How a 93-residue minibinder sits on an anti-sigma factor antagonist, variant by variant

The binder covers a helical face of the target, an anti-sigma factor antagonist from Eubacteriales, where greasy side chains sit among charged ones. Proteins of this family help free sigma factors by binding the anti-sigma factors that hold them. All the structures and all the verdicts below were computed, the verdicts from how the modelled interfaces rated, and nothing was measured.

Target: MQIQTAKKQKTLRLKGEIDHHTAEALRRKMDKLIGDEQPDRLILDFSEVNLMDSSGIGLILGRYKKLKKNGAELCVTNLNRQIDKVFRLAGLYQIIKKVK
Starting binder: SNTVKEMVEELQKKLIRLRGLLMIMIIDDDYNKDVMELFFKIVKILIVADDIEKSGKDSEEYKRILRKYMKIADEYEKETERLAREWEEKRRQ

Here is the predicted structure of the unmutated complex.
């Protein structure tokens, strides 16, 4: 007998610029969502994100580490060409999945 | 002697290895400012190298830039080795 368990998936739509001005508020929002919902998969939707600097990469890596502790995964979707290139060249796709 | 393509590939190979080592430290340990800063510096060079590679141009200007970056990559290699030793020592304690 195989028992299928439902995976809890949550999507957080990001907006605007991800930089040192916005990273702290976004970190808190992500941490609250992770703590409250305990998702098996968190998807970050970049469809409305124009820019991301090094604060954004650090934010993403930190949340990856937090999710990994609970056996959960971090995914990303809808990255523009510039941000997608940064993810690729930083090697982030080795640990973070790009999804539909 | 070497073409732009060959120089880019050599630079990329070294920097990708260093990026991989730094990524392991970032994932396995608490925040380390020096590790993160070096990681970002390496990614910036990889972006430039990717642009040069995709241009398809074999110019002396690009060769000069790549020789400069290879010298910088040698410096980053020494710094990465130092950070790796510190990281390894911390894990033993």
């Amino acid at each position: 007998m195989q028992i299928q368990t439902a995976k809890k998936q949550k999507t957080l739509r990001l907006k605007g610029e991800i930089d040192h001005h916005t990273a702290e508020a976004l970190r808190r929002k992500m941490d609250k969502l992770i703590g409250d919902e305990q998702p098996d998969r968190l998807i970050l939707d970049f469809s409305e994100v124009n820019l991301m600097d090094s604060s954004g990469i650090g934010l993403i890596l930190g949340r990856y580490k937090k999710l990994k502790k609970n056996g959960a995964e971090l995914c990303v979707t809808n990255l523009n060409r510039q941000i997608d290139k940064v993810f690729r060249l930083a090697g982030l796709y080795q640990i973070i999945k790009k999804v539909k | 002697s070497n073409t732009v393509k060959e120089m880019v590939e050599e630079l990329q190979k070294k920097l990708i290895r260093l990026r991989g080592l730094l990524m392991i430290m970032i994932i396995d340990d608490d925040y380390n400012k020096d590790v993160m800063e070096l990681f970002f510096k390496i990614v910036k060079i990889l972006i430039v190298a990717d642009d040069i590679e995709k241009s398809g141009k074999d110019s002396e200007e690009y060769k000069r830039i790549l020789r400069k970056y290879m010298k910088i990559a040698d410096e980053y290699e020494k710094e990465t080795e130092r950070l790796a030793r510190e990281w390894e020592e911390k894990r033993r304690q």

The target's site runs through S54, I57, G58 and L61 to R63, Y64 and K65, then along K85 to I95, with E24 and R27 at one edge. Binder helix 1 supplied R19, M23, I26 and I27, and helix 2 supplied F39, F40, V43, I47, D50 and D51. Each variant changed two positions of the template, the best design so far, so credit within a pair is shared unless stated otherwise.

1. The first variant combined R to K at position 19 (helix 1) with K to E at position 54 (helix 2). It was predicted to bind worse, so the template stayed. R19 had hydrogen-bonded to the backbone of target L89 and rested on A90; K19 kept only packing, against both. K54 had sat near target R88, like charge beside like, while E54 formed a salt bridge with K85. The contacts don't explain why that gain failed to help.

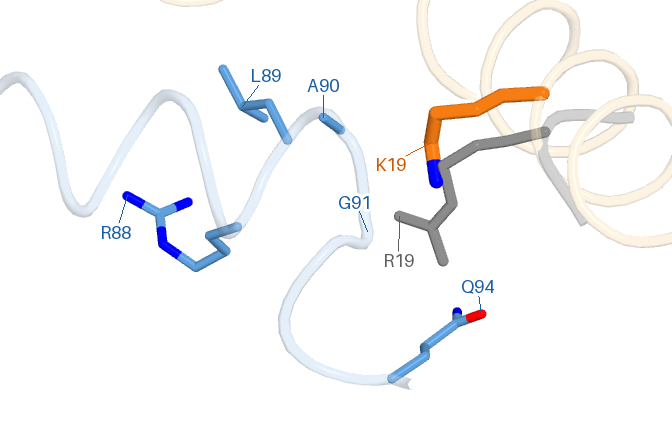
Close-up of R19K with target residues R88, L89, A90, G91 and Q94; the old side chain is gray, the new one orange and the target blue. These views use one predicted model apiece and draw its polar contacts as dashes; some don't hold up in repeat predictions, and the text doesn't count them.

2. Next came F to S at position 39 and V to F at position 43, both on helix 2. The pair was computed to be strongly unfavorable, and the template was kept. F39 had lain against target A90, and S39 had no steady contact. F43 reached I57, V86, L89 and A90, where V43 had touched only A90. A likely reason is that small, polar serine could not replace the greasy surface of F39.

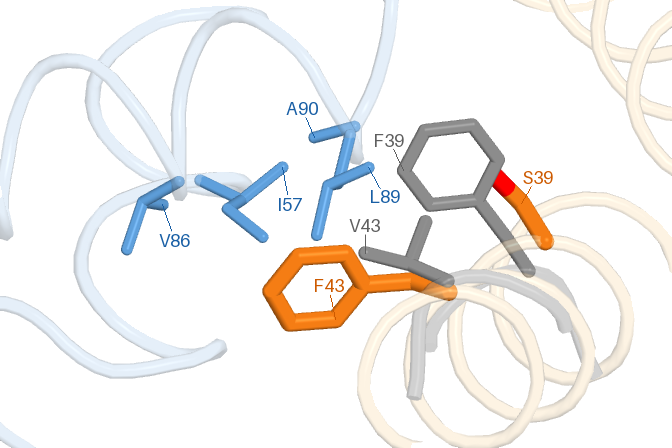
Close-up of V43F and F39S with target residues I57, V86, L89 and A90.

3. This variant lengthened two acids, D to E at position 30 (the loop after helix 1) and D to E at position 50 (helix 2). The modelled interface improved, and both mutations entered the template. D30 had only grazed target K65, whereas E30 made a salt bridge with R63. E50 kept its salt bridge with R88 and its packing on L89 but lost the one with K85. The new pairing of opposite charges at position 30 probably helped.

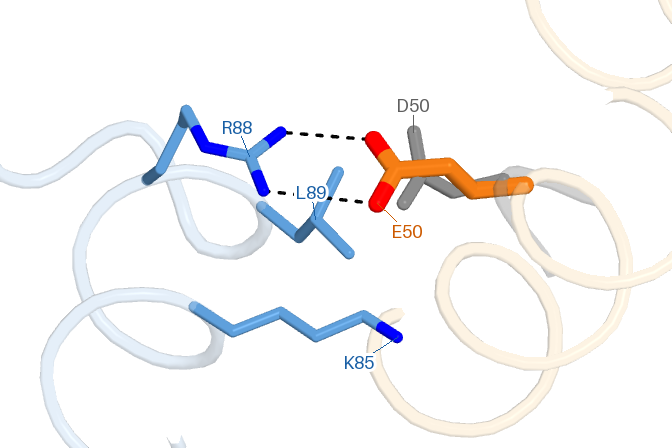
Close-up of D50E with target residues K85, R88 and L89.

4. Here Y to R at position 31 (loop) was joined by F to M at position 40 (helix 2). The variant was predicted to be beneficial and became the template. Y31 had hydrogen-bonded to target R27 and packed against it; R31 instead formed a salt bridge with E24, despite lying near the like-charged R27. M40 kept S54 and I57 but let go of D53. The opposite charge of E24 may be what favored arginine.

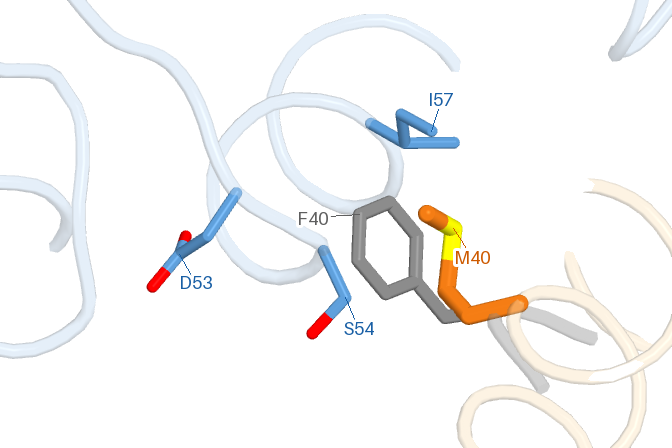
Close-up of F40M with target residues D53, S54 and I57.

5. Two helix 2 positions changed together, M to L at 40 and E to R at 50. By the model, this variant was much less likely to bind, and the template stood. L40 kept S54 but lost I57. E50 had paired with target R88 and rested on L89; R50 only brushed L89. Putting a positive charge in this basic neighborhood probably hurt.

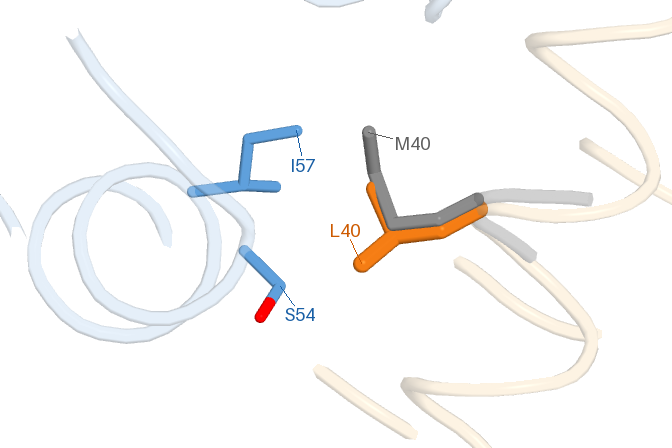
Close-up of M40L with target residues S54 and I57.

6. The mutations were D to M at position 28, near the end of helix 1, and R to N at position 31. Together they were predicted to be deleterious, and neither was kept. The backbone at 28 still hydrogen-bonded to target K65, whichever side chain it carried. N31 had no steady contact, so the salt bridge with E24 was gone. Uncharged asparagine cannot form one, which probably counted against it.

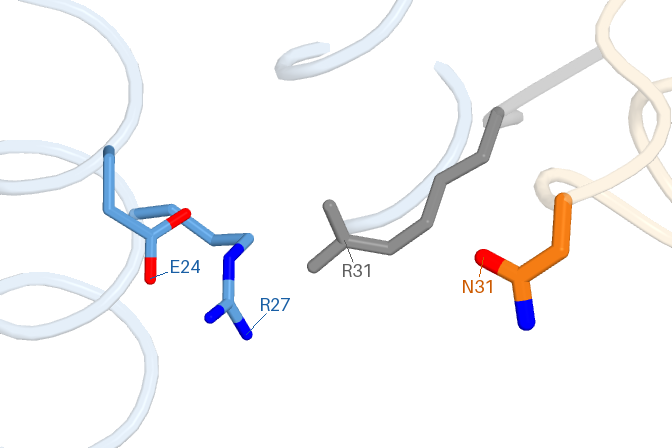
Close-up of R31N with target residues E24 and R27.

7. D to Q at position 28 was paired with E to I at position 30. The modelled interface deteriorated, leaving the template unchanged. Q28 preserved the backbone hydrogen bond to K65. E30 had bridged to target R63 and packed on G58, but I30 merely skimmed G58, L61 and G62, and R31 lost its salt bridge with E24. Swapping an acid for a greasy side chain beside R63 is the likely fault.

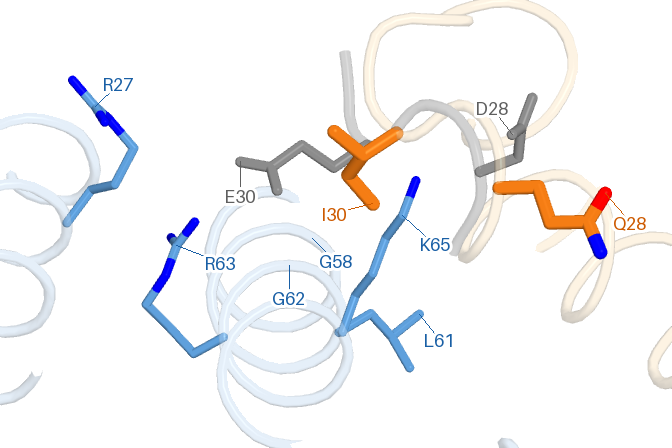
Close-up of E30I and D28Q with target residues R27, G58, L61, G62, R63 and K65.

8. The same two positions took D to G at 28 and E to Q at 30. This variant was computed to be highly unfavorable, and the template remained. G28 again kept the backbone hydrogen bond to K65. Q30 lay against K65 but lost G58 and the salt bridge with R63, and R31 lost its own with E24. Glutamine is close to glutamate in size but uncharged, so the missing charge is a reasonable suspect.

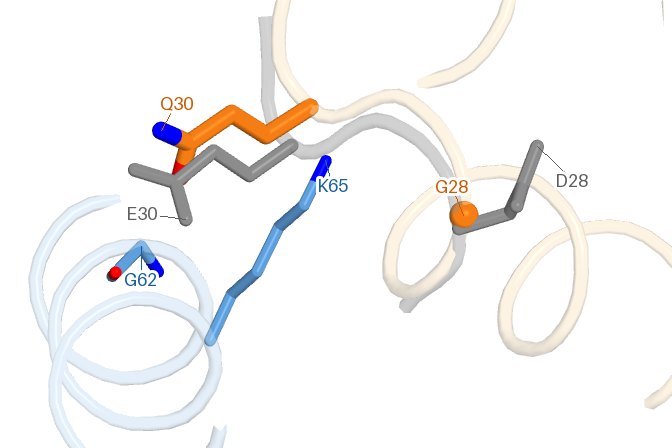
Close-up of E30Q and D28G with target residues G62 and K65, the old binder laid onto the new pose.

9. M to A at position 36 (helix 2) came with I to K at position 72 (helix 3). The variant was more likely to bind, by the model, and both mutations joined the template. A36 still touched target S54 but gave up I57. Position 72 had no steady target contact before or after. Elsewhere, R31 gained packing on R27, M40 on V86 and V43 on L89. The smaller alanine may have let its neighbors settle closer.

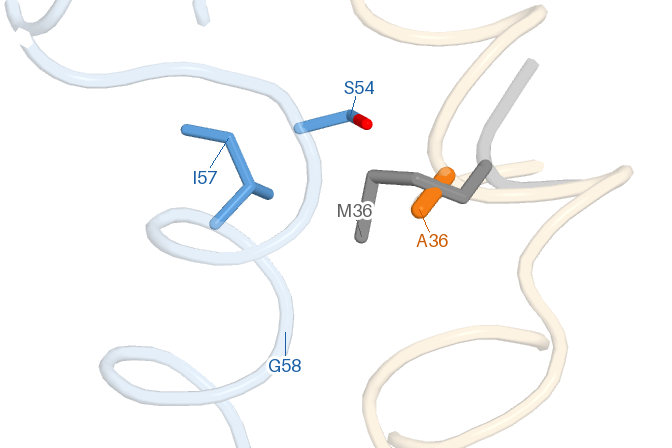
Close-up of M36A with target residues S54, I57 and G58.

10. On helix 2, F to G at position 39 was combined with E to R at position 50. The outcome was predicted to be strongly deleterious, and the template was retained. F39 had covered target I57 and A90; G39 had no steady contact. R50 had none either, where E50 had paired with R88. Losing a large aromatic and reversing a charge both plausibly hurt.

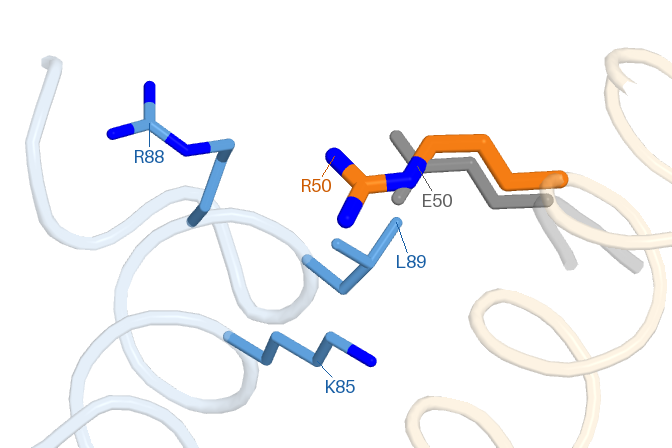
Close-up of E50R with target residues K85, R88 and L89.

11. This one carried E to N at position 30 and A to F at position 36. It was predicted to bind far worse, so the template carried on. E30 had held salt bridges with target R27 and R63 and packed on G58 and G62; N30 just grazed G62 and K65. F36 moved from S54 to G58, and M23 and I27 both lost L61. The lost charge at 30 and the bulk at 36 are both suspects.

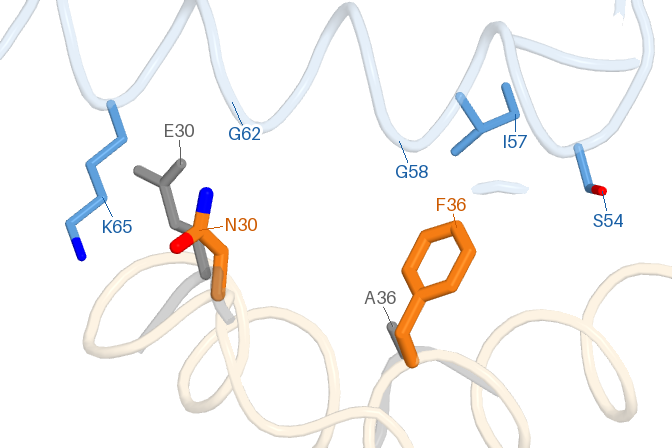
Close-up of E30N and A36F with target residues S54, I57, G58, G62 and K65, the old binder laid onto the new pose.

12. V to M at position 43 was tried with E to V at position 50. By the model, the variant was far less likely to bind, and the template held. M43 touched the same target residues as V43, L89 and A90. V50 packed on L89 but lost the salt bridge with R88, and M23 shifted from L61 to A90 and L92. The missing negative charge at 50 probably mattered.

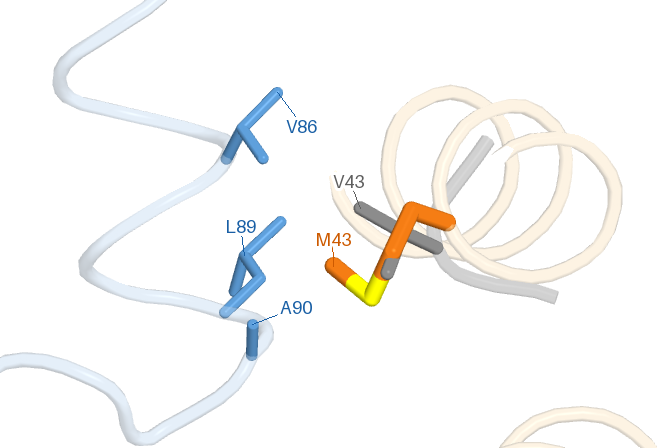
Close-up of V43M with target residues V86, L89 and A90.

13. The pair here was R to P at position 19 and E to L at position 37 (helix 2). It was predicted to be neutral, and the template was not replaced. P19 still rested on target A90 but lost the hydrogen bond to the backbone of L89. Position 37 only skimmed S54 with either residue. M23 gained L92 and I95 while V43 lost L89, which may roughly balance.

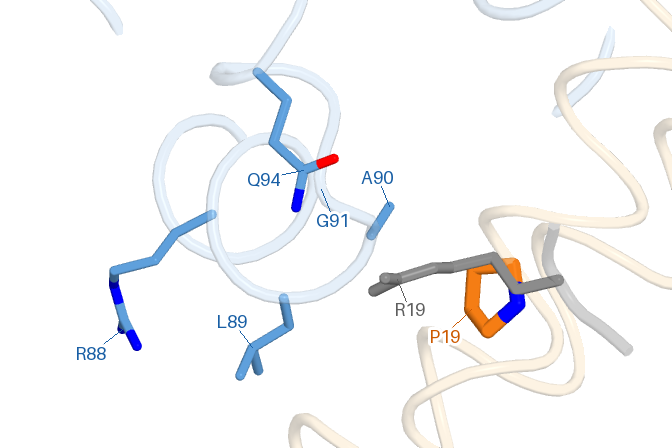
Close-up of R19P with target residues R88, L89, A90, G91 and Q94.

14. Two tyrosines came in, I to Y at position 26 (helix 1) and E to Y at position 50. The variant was computed to be unfavorable, and the template stayed in place. Y26 kept L61 and added packing and a backbone hydrogen bond at target G58. Y50 lay on K85 and L89 but had no salt bridge with R88. Tyrosine's lack of negative charge at 50 is the likelier problem.

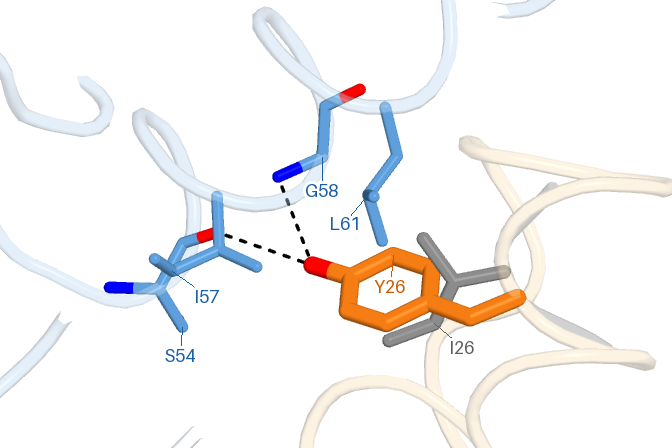
Close-up of I26Y with target residues S54, I57, G58 and L61.

15. Methionine went in twice on helix 2, A to M at position 36 and L to M at position 46. The modelled interface deteriorated, and the template was unchanged. M36 touched target S54 and regained I57, but M40 lost V86 and R31 lost R27. M46 only grazed L89, which L46 had packed against. The larger side chain at 36 may have crowded its neighbors.

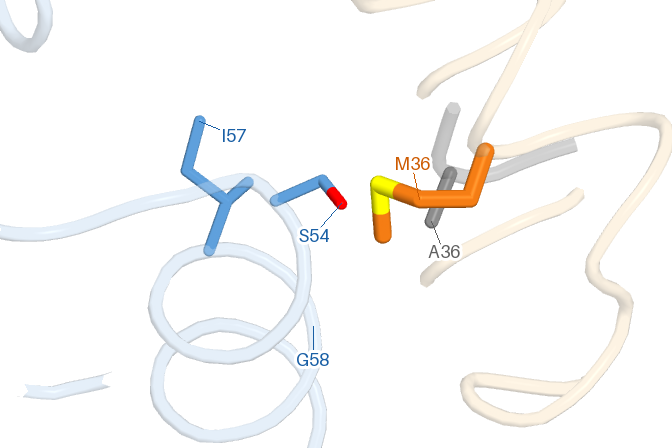
Close-up of A36M with target residues S54, I57 and G58.

16. M to P at position 23 (helix 1) was combined with M to E at position 40. This was predicted to bind much worse, and the template survived. P23 barely met target L61 and lost G91. E40 hydrogen-bonded to S54 but lost I57 and V86 and sat near D53, another acid. Placing a negative charge there probably hurt.

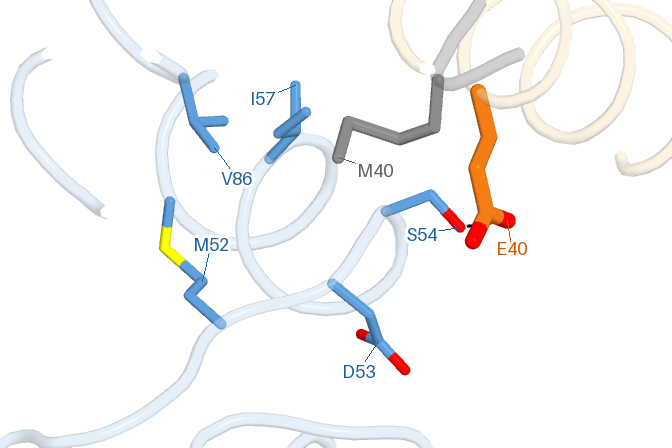
Close-up of M40E with target residues M52, D53, S54, I57 and V86.

The best design overall was therefore the template set by the ninth variant, carrying E30, R31, A36, M40, E50 and K72. It was predicted to bind far better than the starting binder.

Final binder: SNTVKEMVEELQKKLIRLRGLLMIMIIDDERNKDVAELFMKIVKILIVAEDIEKSGKDSEEYKRILRKYMKKADEYEKETERLAREWEEKRRQ

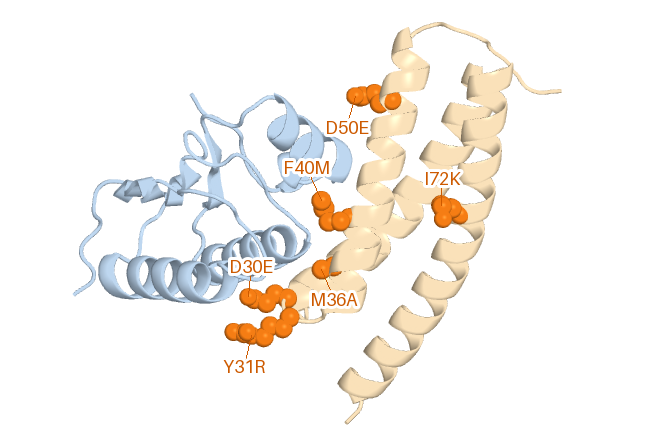
The whole final complex, with the target pale blue, the binder pale orange and the side chains that differ from the start as orange spheres.

What does this target want from a binder? The predictions favor glutamate at position 50, facing target R88: arginine, valine and tyrosine there all came out worse, though always beside a second mutation. They also favor glutamate at 30, near R27 and R63, over isoleucine, glutamine or asparagine, and arginine at 31, opposite E24, over asparagine.

Between these charges the interface looks greasy. F39 appears worth keeping against I57 and A90, since both serine and glycine fared far worse in their pairs. Methionine at 40 suits S54, I57 and V86, while leucine and glutamate did not do well. A small alanine at 36 was favored over methionine and phenylalanine. M23, I26, V43 and L46 are safest left as they are, on thinner evidence.

Some positions remain open. Position 19 gave one worse and one neutral result, position 28 was never tested apart from its loop neighbors, and K72 has no target contact to explain any benefit. The main things to avoid are positive charge at 50, loss of the acid at 30 and bulk at 36.